# Editing a nanobody against a Kordiimonas Colicin-E5 Imm protein

Target sequence, possibly a single domain of the protein: MAIIRDHLYENSEDFFALDGSAVMFLSSEAAIEVCLQCASKGQVVLGIEGGNWKAQRFQIALDCIFDGVEPPVTANAAHENNVRISEVIKKESKKRDVFIVTSMKMDGSED

Starting nanobody (VHH), numbered sequentially along its chain: QVQLQESGGGLVQAGGSLRLSCAASGQTSSIRAMGWFRQAPGKEREFVALIRFRTKLAYYADSVQGRFTISRDNAETTVYLQMNSLKPEDTAVYYCAANVRREIRDVNYLDYWGQGTQVTVSS

A model of the two together, with the target as the first chain:
Amino acid sequence: MAIIRDHLYENSEDFFALDGSAVMFLSSEAAIEVCLQCASKGQVVLGIEGGNWKAQRFQIALDCIFDGVEPPVTANAAHENNVRISEVIKKESKKRDVFIVTSMKMDGSED
Amino acid sequence: QVQLQESGGGLVQAGGSLRLSCAASGQTSSIRAMGWFRQAPGKEREFVALIRFRTKLAYYADSVQGRFTISRDNAETTVYLQMNSLKPEDTAVYYCAANVRREIRDVNYLDYWGQGTQVTVSS
């Protein structure tokens, strides 16, 4: 199943099943769970963008753009980074309801 | 430190196109995002476009969406702003800016700025 453009995904399982990195629009709850699960899947969060869902489109908040650490990193460093980013999402979710998460392999290799 | 040099500004008739360039020099490996801002006389500086280096995602102000395209030359740390279907209200000084920190909390306070290049769109 391919990622549906302009669709808000509300569960983390779709992110991993559909390769949602950098393209999938996630609810705040799904985005938090994605970040928390990334390390166990060998991934580190490179960054996030937050915004709101208006007129069936993602509208980015330019004050809600955050970077993670640069791979390669150890599994412990990836976990700490991904938890930190999940906490950023929790704080920003007071004003933002949609997030994009970009992740990659923690050893720096590409799929 | 990072230095930014804009080029490509000028006078163009409405409906025309221009391509702005911003060449970064110095500690360019620290750059995480680059973008374009503009300021018309008597107005506040406003966001135009931003491209993130690590994710390659690009973002635009609503007023330029669909008409302007930001892009990056991977080899030289140069970003471009292709401006199509130009209107008189696009007249402004265009500034390049770069971010080297992990977060952008206020787009008007990016870390480094160029000196600006004038774009004038005649009717």

The site on this Colicin-E5 Imm protein centered on strand residues L46 to E49 and I65 to D67, with neighboring loops. It mixed acidic side chains (E49, D67, E70, E92) with hydrophobic ones (L46, I60, L62, I65, F66). The nanobody's CDR2 lay across E49 and D67, its CDR3 paired backbone to backbone with I65 and D67, and its framework residue F47 rested on L62.

Every structure and outcome here was computed, and none was measured in an experiment. Each trial was compared with the parent, the best design up to that point.

## Trial 1: Y59D

The binder's Y59, in CDR2, hydrogen-bonded to the target's E49 and packed against E49 and I60. When Y59D was modeled, the complex was greatly destabilized, and the edit was dropped. The variant had no reliable pose. Aspartate probably removed useful ring packing while placing a negative charge beside E49.

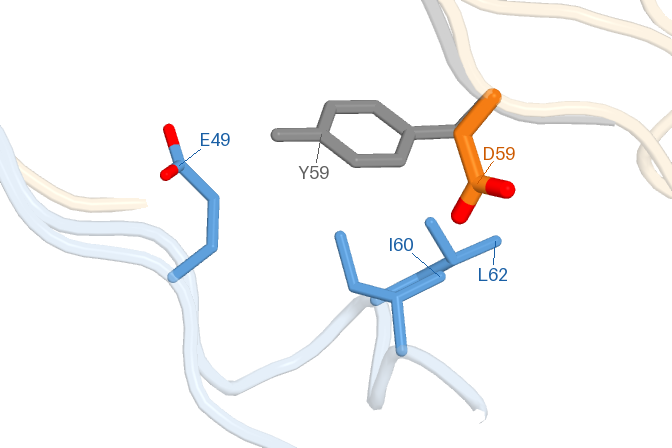
Y59D overlaid on the parent's pose near target E49, I60 and L62, with the old side chain gray, the new one orange and target residues blue. Throughout, dashed lines are the polar contacts of just the one model drawn; a bond that most other predictions lack is treated as absent in the text.

## Trial 2: R54I + Y109K

The binder's R54, in CDR2, formed salt bridges with the target's D67 and E70 and hydrogen bonds to the backbone of G68 and V69. Y109, in CDR3, had no consistent target contact. In this binder, R54I + Y109K boosted predicted binding, and the variant became the parent.

I54 packed against the target's L46 and E70, and the binder's R52 gained a hydrogen bond to the backbone of target I48. K109 made no lasting contact. Hydrophobic packing may have outweighed the lost polar bonds, but lysine also made up the lost positive charge, and neither edit was tested alone.

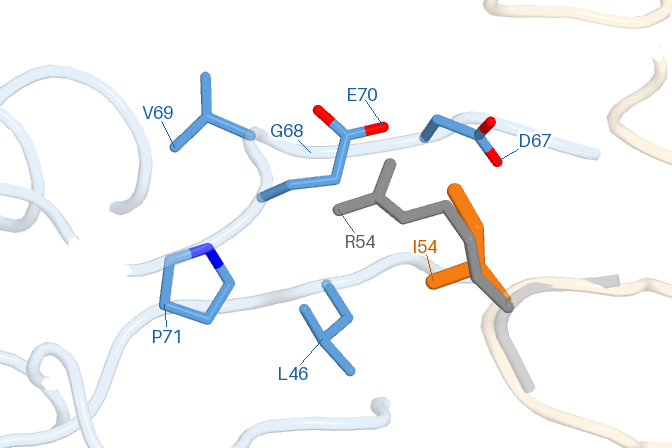
R54I with target L46, D67, G68, V69, E70 and P71.

## Trial 3: I104N

The binder's I104, in CDR3, packed on the target's I65 and made backbone hydrogen bonds with C64 and I65. The I104N variant was predicted to bind less strongly and was set aside. N104 hydrogen-bonded to the backbone of target L62 instead. The hydrophobic side chain may have been holding the loop where the backbones could pair.

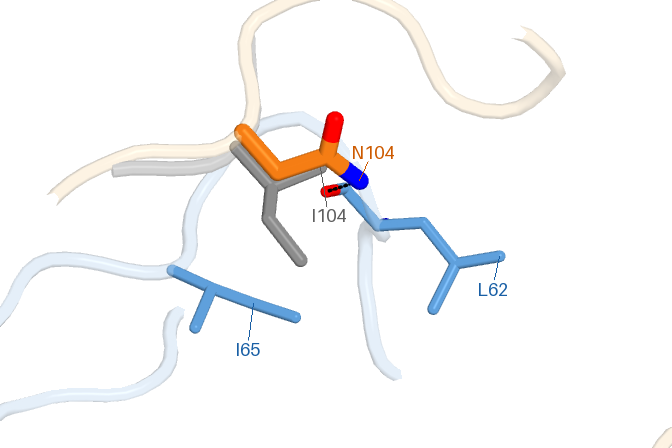
I104N with target L62 and I65.

## Trial 4: I54S

The parent's I54 lay against the target's L46 and E70. The predicted binding outlook for I54S was negative, so isoleucine stayed. S54 hydrogen-bonded to the target's D67 but gave up the packing, suggesting that covering L46 was worth more than a small polar contact.

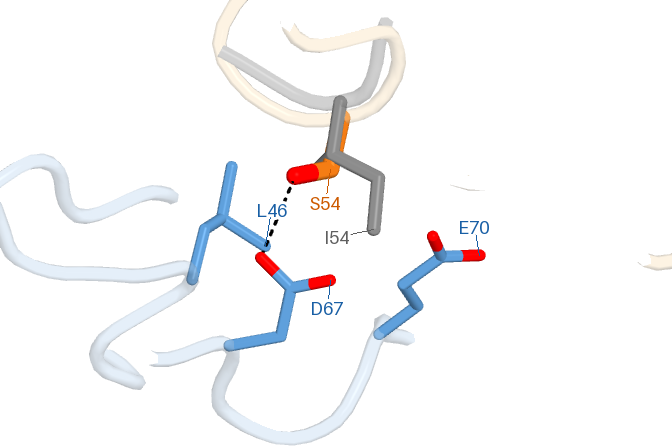
I54S with target L46, D67 and E70.

## Trial 5: R52S

The binder's R52, in CDR2, formed salt bridges with the target's E49 and D67, packed on E49 and I65, and hydrogen-bonded to the I48 backbone. Predicted affinity following R52S fell sharply, and the parent was kept.

S52 held no stable contact, and the pose shifted. The binder's I54 left target E70, and its R102 lost hydrogen bonds to the backbone of target D67 and G68. The arginine appeared to position both CDR2 and CDR3.

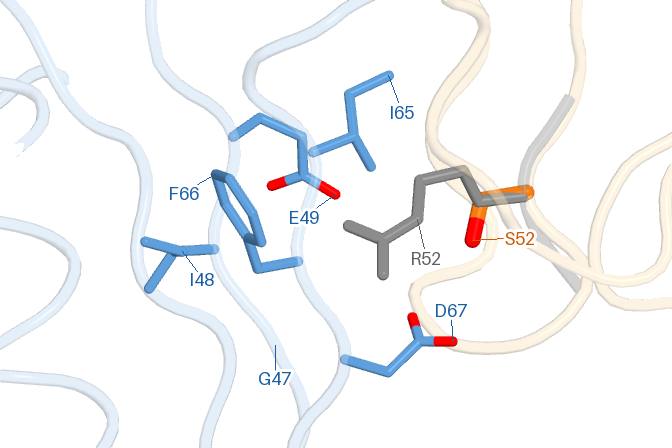
R52S with target G47 to E49 and I65 to D67.

## Trial 6: R52N

This edit put a neutral amide in place of the binder arginine spanning the target's E49 and D67. The computed outcome of R52N was a much less stable complex, and it was discarded. The binder's N52 and T55 each hydrogen-bonded to E49, while its I54 lost contact with target L46. Asparagine evidently lacked the reach and charge to link the acids.

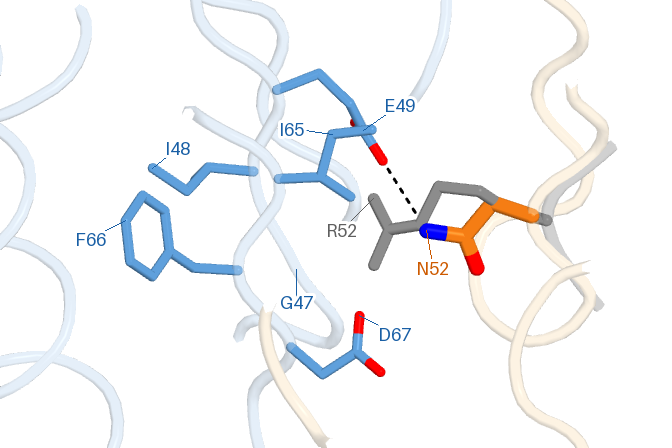
R52N with target G47 to E49 and I65 to D67.

## Trial 7: R52W

Here a large aromatic side chain replaced the binder's R52, which touched the target's I65 as well as the acids. When R52W was modeled, the complex was severely destabilized, and arginine remained. No dependable pose emerged. A rigid, uncharged ring was presumably a poor match for the space between carboxylates.

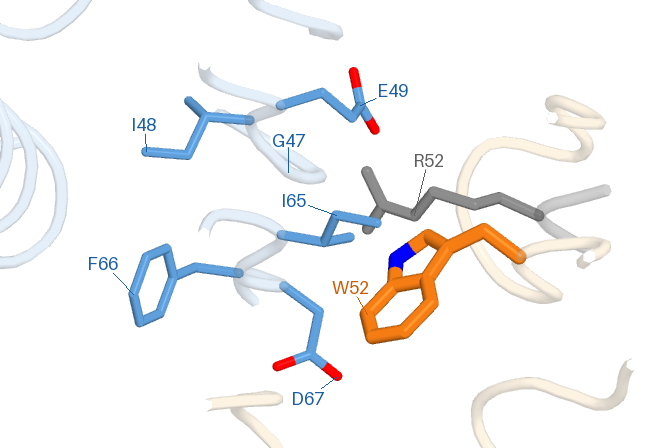
R52W with target G47 to E49 and I65 to D67.

## Trial 8: I54S + V107L

The binder's I54 packed on the target's L46 and E70, and V107, in CDR3, on L62. Together, I54S + V107L greatly reduced predicted binding, and neither was kept.

S54 again hydrogen-bonded to the target's D67, and L107 still touched L62. The loss exceeded that of I54S alone, so leucine seemed to add a penalty, at least alongside serine. The contacts did not show why.

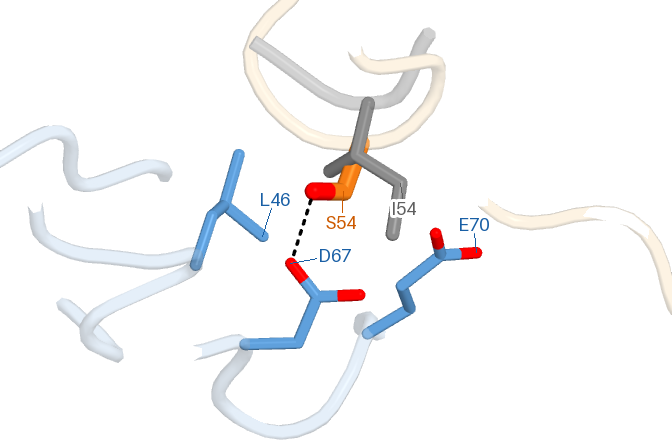
I54S, from the paired edit, with target L46, D67 and E70.

## Trial 9: T55H

The binder's T55, in CDR2, rested on the target's T102. The T55H variant was expected to bind about as strongly, and the parent stood.

H55 packed on the target's A22 and E49 and hydrogen-bonded to E49, while binder I54 exchanged target E70 for T102. The binder's R52 lost its hydrogen bond to the I48 backbone, and Y59 lost its bond to E49. Gains and losses appeared to cancel.

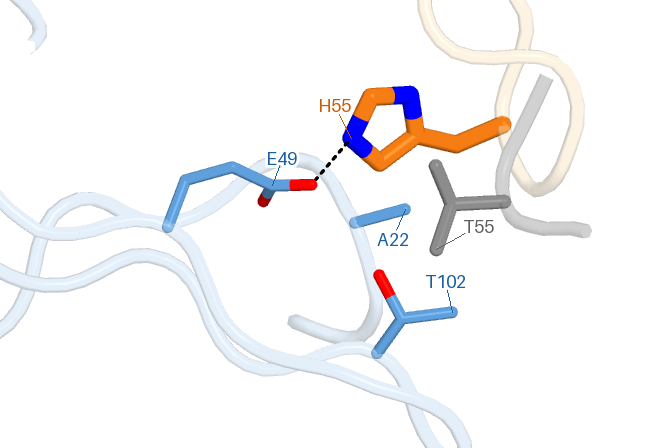
T55H with target A22, E49 and T102.

## Trial 10: E103G

The binder's E103, in CDR3, packed against the target's F66. The computed binding outlook for E103G was unfavorable, and glutamate was retained.

G103 only grazed the target's I65 and F66. The binder's R105 lost its salt bridge with target E92, and R52 its bond to the I48 backbone. Glycine likely removed packing and loosened the loop.

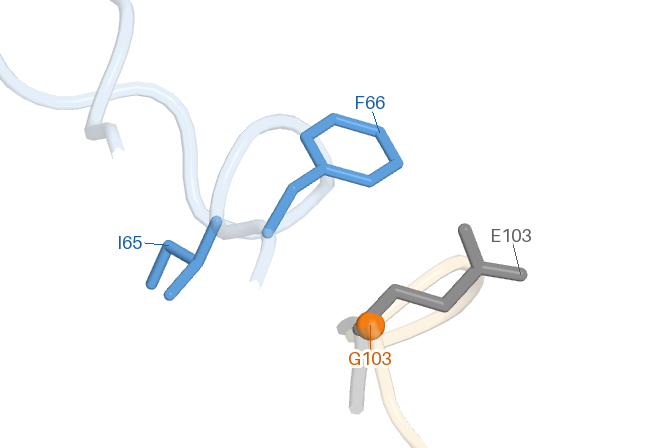
E103G with target I65 and F66.

## Trial 11: Y59R + R105E

The binder's Y59 contacted the target's E49 and I60. R105, in CDR3, packed on the target's F66 and formed a salt bridge with E92, though it sat near the like-charged K91. Following Y59R + R105E, predicted affinity decreased, and the pair was dropped.

R59 kept the packing and formed a salt bridge with E49, whereas E105 left F66 and E92 and merely brushed target D63. Reversing the charge near E92 was a plausible cause, but the edits were not separated.

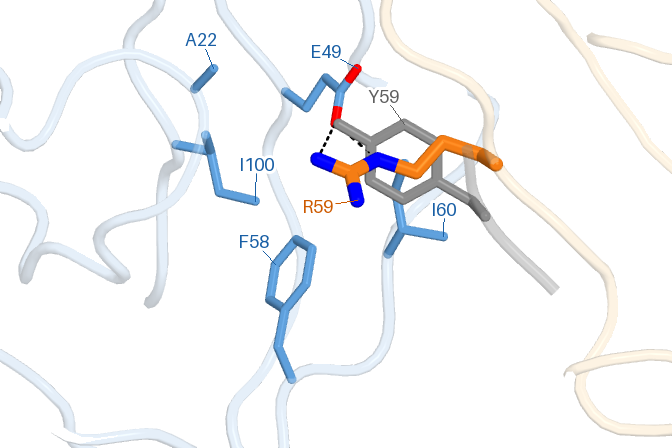
Y59R, from the paired edit, with target A22, E49, F58, I60 and I100.

## Trial 12: L57R

The binder's L57, in CDR2, made only glancing contact with the target's E49, I100 and T102. The modeled outcome of L57R was a more stable complex, and this variant became the parent.

R57 formed a salt bridge with the target's E49, hydrogen-bonded to the A22 backbone and packed against both residues. Binder T55 and Y59 gained packing on target G47 and I65 respectively, while binder R32 lost its salt bridge with D67. A long cationic side chain apparently reached polar partners that leucine could not use.

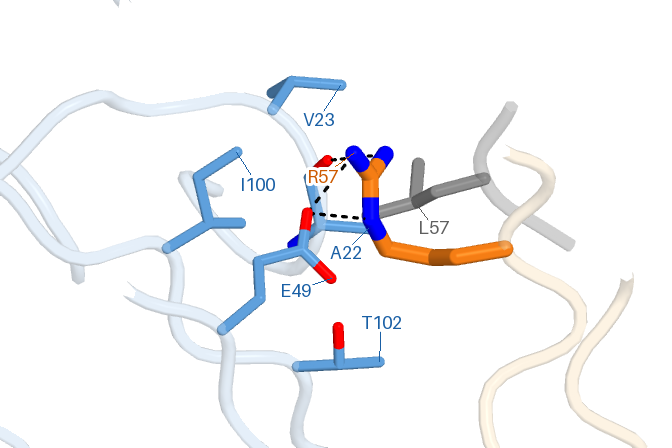
L57R with target A22, V23, E49, I100 and T102.

## Trial 13: R52K

In this parent, the binder's R52 bridged the target's E49 and D67, packed on I65 and hydrogen-bonded to the backbone of I48 and F66. When R52K was modeled, the complex was destabilized, so arginine stayed.

K52 kept I65 and D67 but lost E49 and the backbone bonds, while binder R32 regained its salt bridge with D67. The penalty was milder than for serine, asparagine or tryptophan on the earlier parent. Length and charge seemed to help, but the full network probably required arginine's broad guanidinium group.

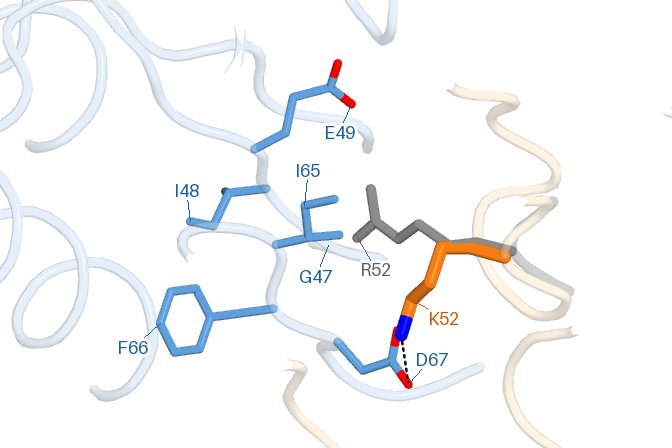
R52K with target G47 to E49 and I65 to D67.

## Trial 14: R32F

The binder's R32, in CDR1, now scarcely touched the target's D67. In this binder, R32F improved predicted binding and was carried into the parent.

F32 had equally little contact with D67, so the benefit was probably indirect. Binder V107 gained a backbone hydrogen bond with target L62, Y59 shifted its packing from I65 to L62, and R102 no longer sat close to the target's like-charged R84.

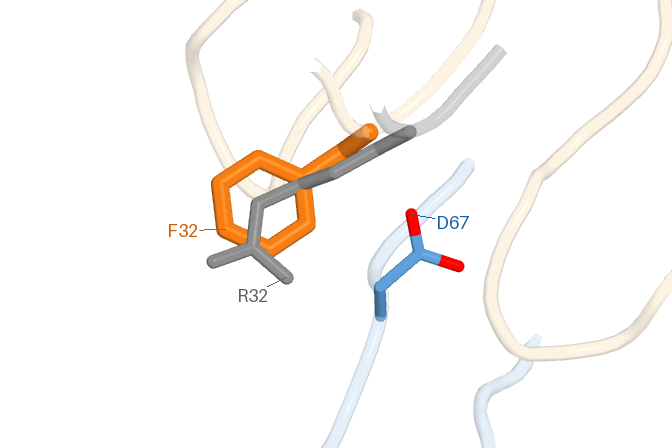
R32F with target D67.

## Trial 15: E103I + R105N

The binder's E103 and R105 both packed on the target's F66, and R105 paired with E92. The E103I + R105N variant was predicted to bind far less strongly and was discarded.

I103 still lay against F66, but N105 lost F66 and E92 and only skimmed target D63. Binder Y59 regained contact with I65. As in trial 11, suspicion fell on losing R105, although that change was never isolated.

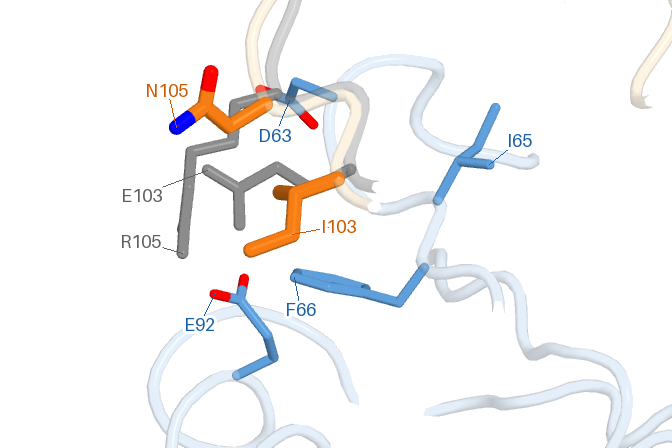
E103I + R105N with target D63, I65, F66 and E92.

## Trial 16: L50K

The binder's L50, in CDR2, lightly touched the target's I65. The predicted binding outlook for L50K was strongly negative, and leucine was kept. The variant could not be placed with confidence. Lysine may have buried a charge beside the target's hydrophobic L62 and I65, or disturbed the nanobody itself.

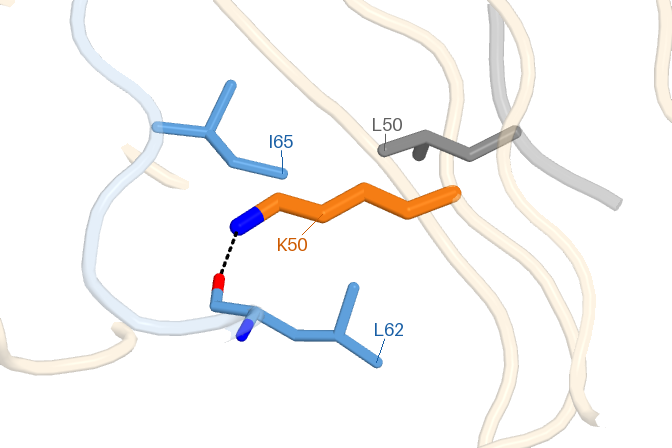
L50K with target L62 and I65.

## The resulting design

The best design came from trial 14 and carried R32F + R54I + L57R + Y109K. It was predicted to bind far better than the starting nanobody, with a confidently modeled interface.

Final sequence: QVQLQESGGGLVQAGGSLRLSCAASGQTSSIFAMGWFRQAPGKEREFVALIRFITKRAYYADSVQGRFTISRDNAETTVYLQMNSLKPEDTAVYYCAANVRREIRDVNKLDYWGQGTQVTVSS

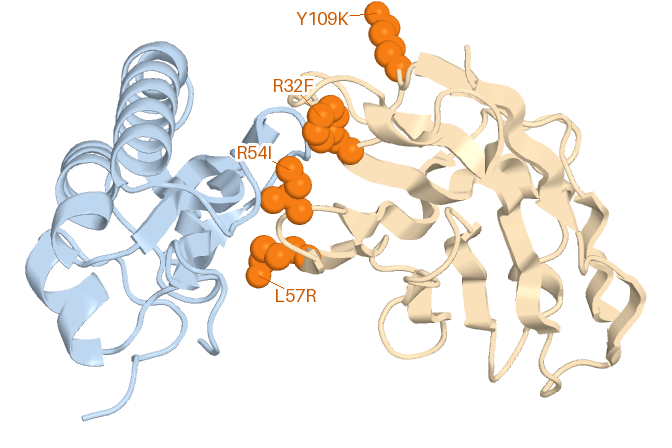
The whole final complex, with the target pale blue, the binder pale orange and side chains that differ from the start as orange spheres.

## What the target wants from a binder

The predictions favored arginine at binder position 52, linking the target's E49 and D67 and bonding to nearby backbone; every replacement fared worse. Around E49 they also favored arginine at 57 and tyrosine at 59, whose ring covered target I60 and L62. At binder position 54, isoleucine against target L46 did better than serine, while position 55 tolerated histidine as well as threonine.

In CDR3, the predictions favored backbone pairing by binder R102, I104 and V107 with target D67, I65 and L62 respectively, supported by hydrophobic side chains at 104 and 107. They also favored a side chain at 103 that covered target F66 and, less certainly, arginine at 105 to reach E92. Phenylalanine was preferred to arginine at binder position 32 despite little direct contact.

The modeled results argued against aspartate at binder position 59, lysine at 50, glycine at 103, asparagine at 104 and possibly leucine at 107. Although the site was acidic, positive charge seemed to help mainly where it reached a carboxylate, and the hydrophobic patches needed to stay covered.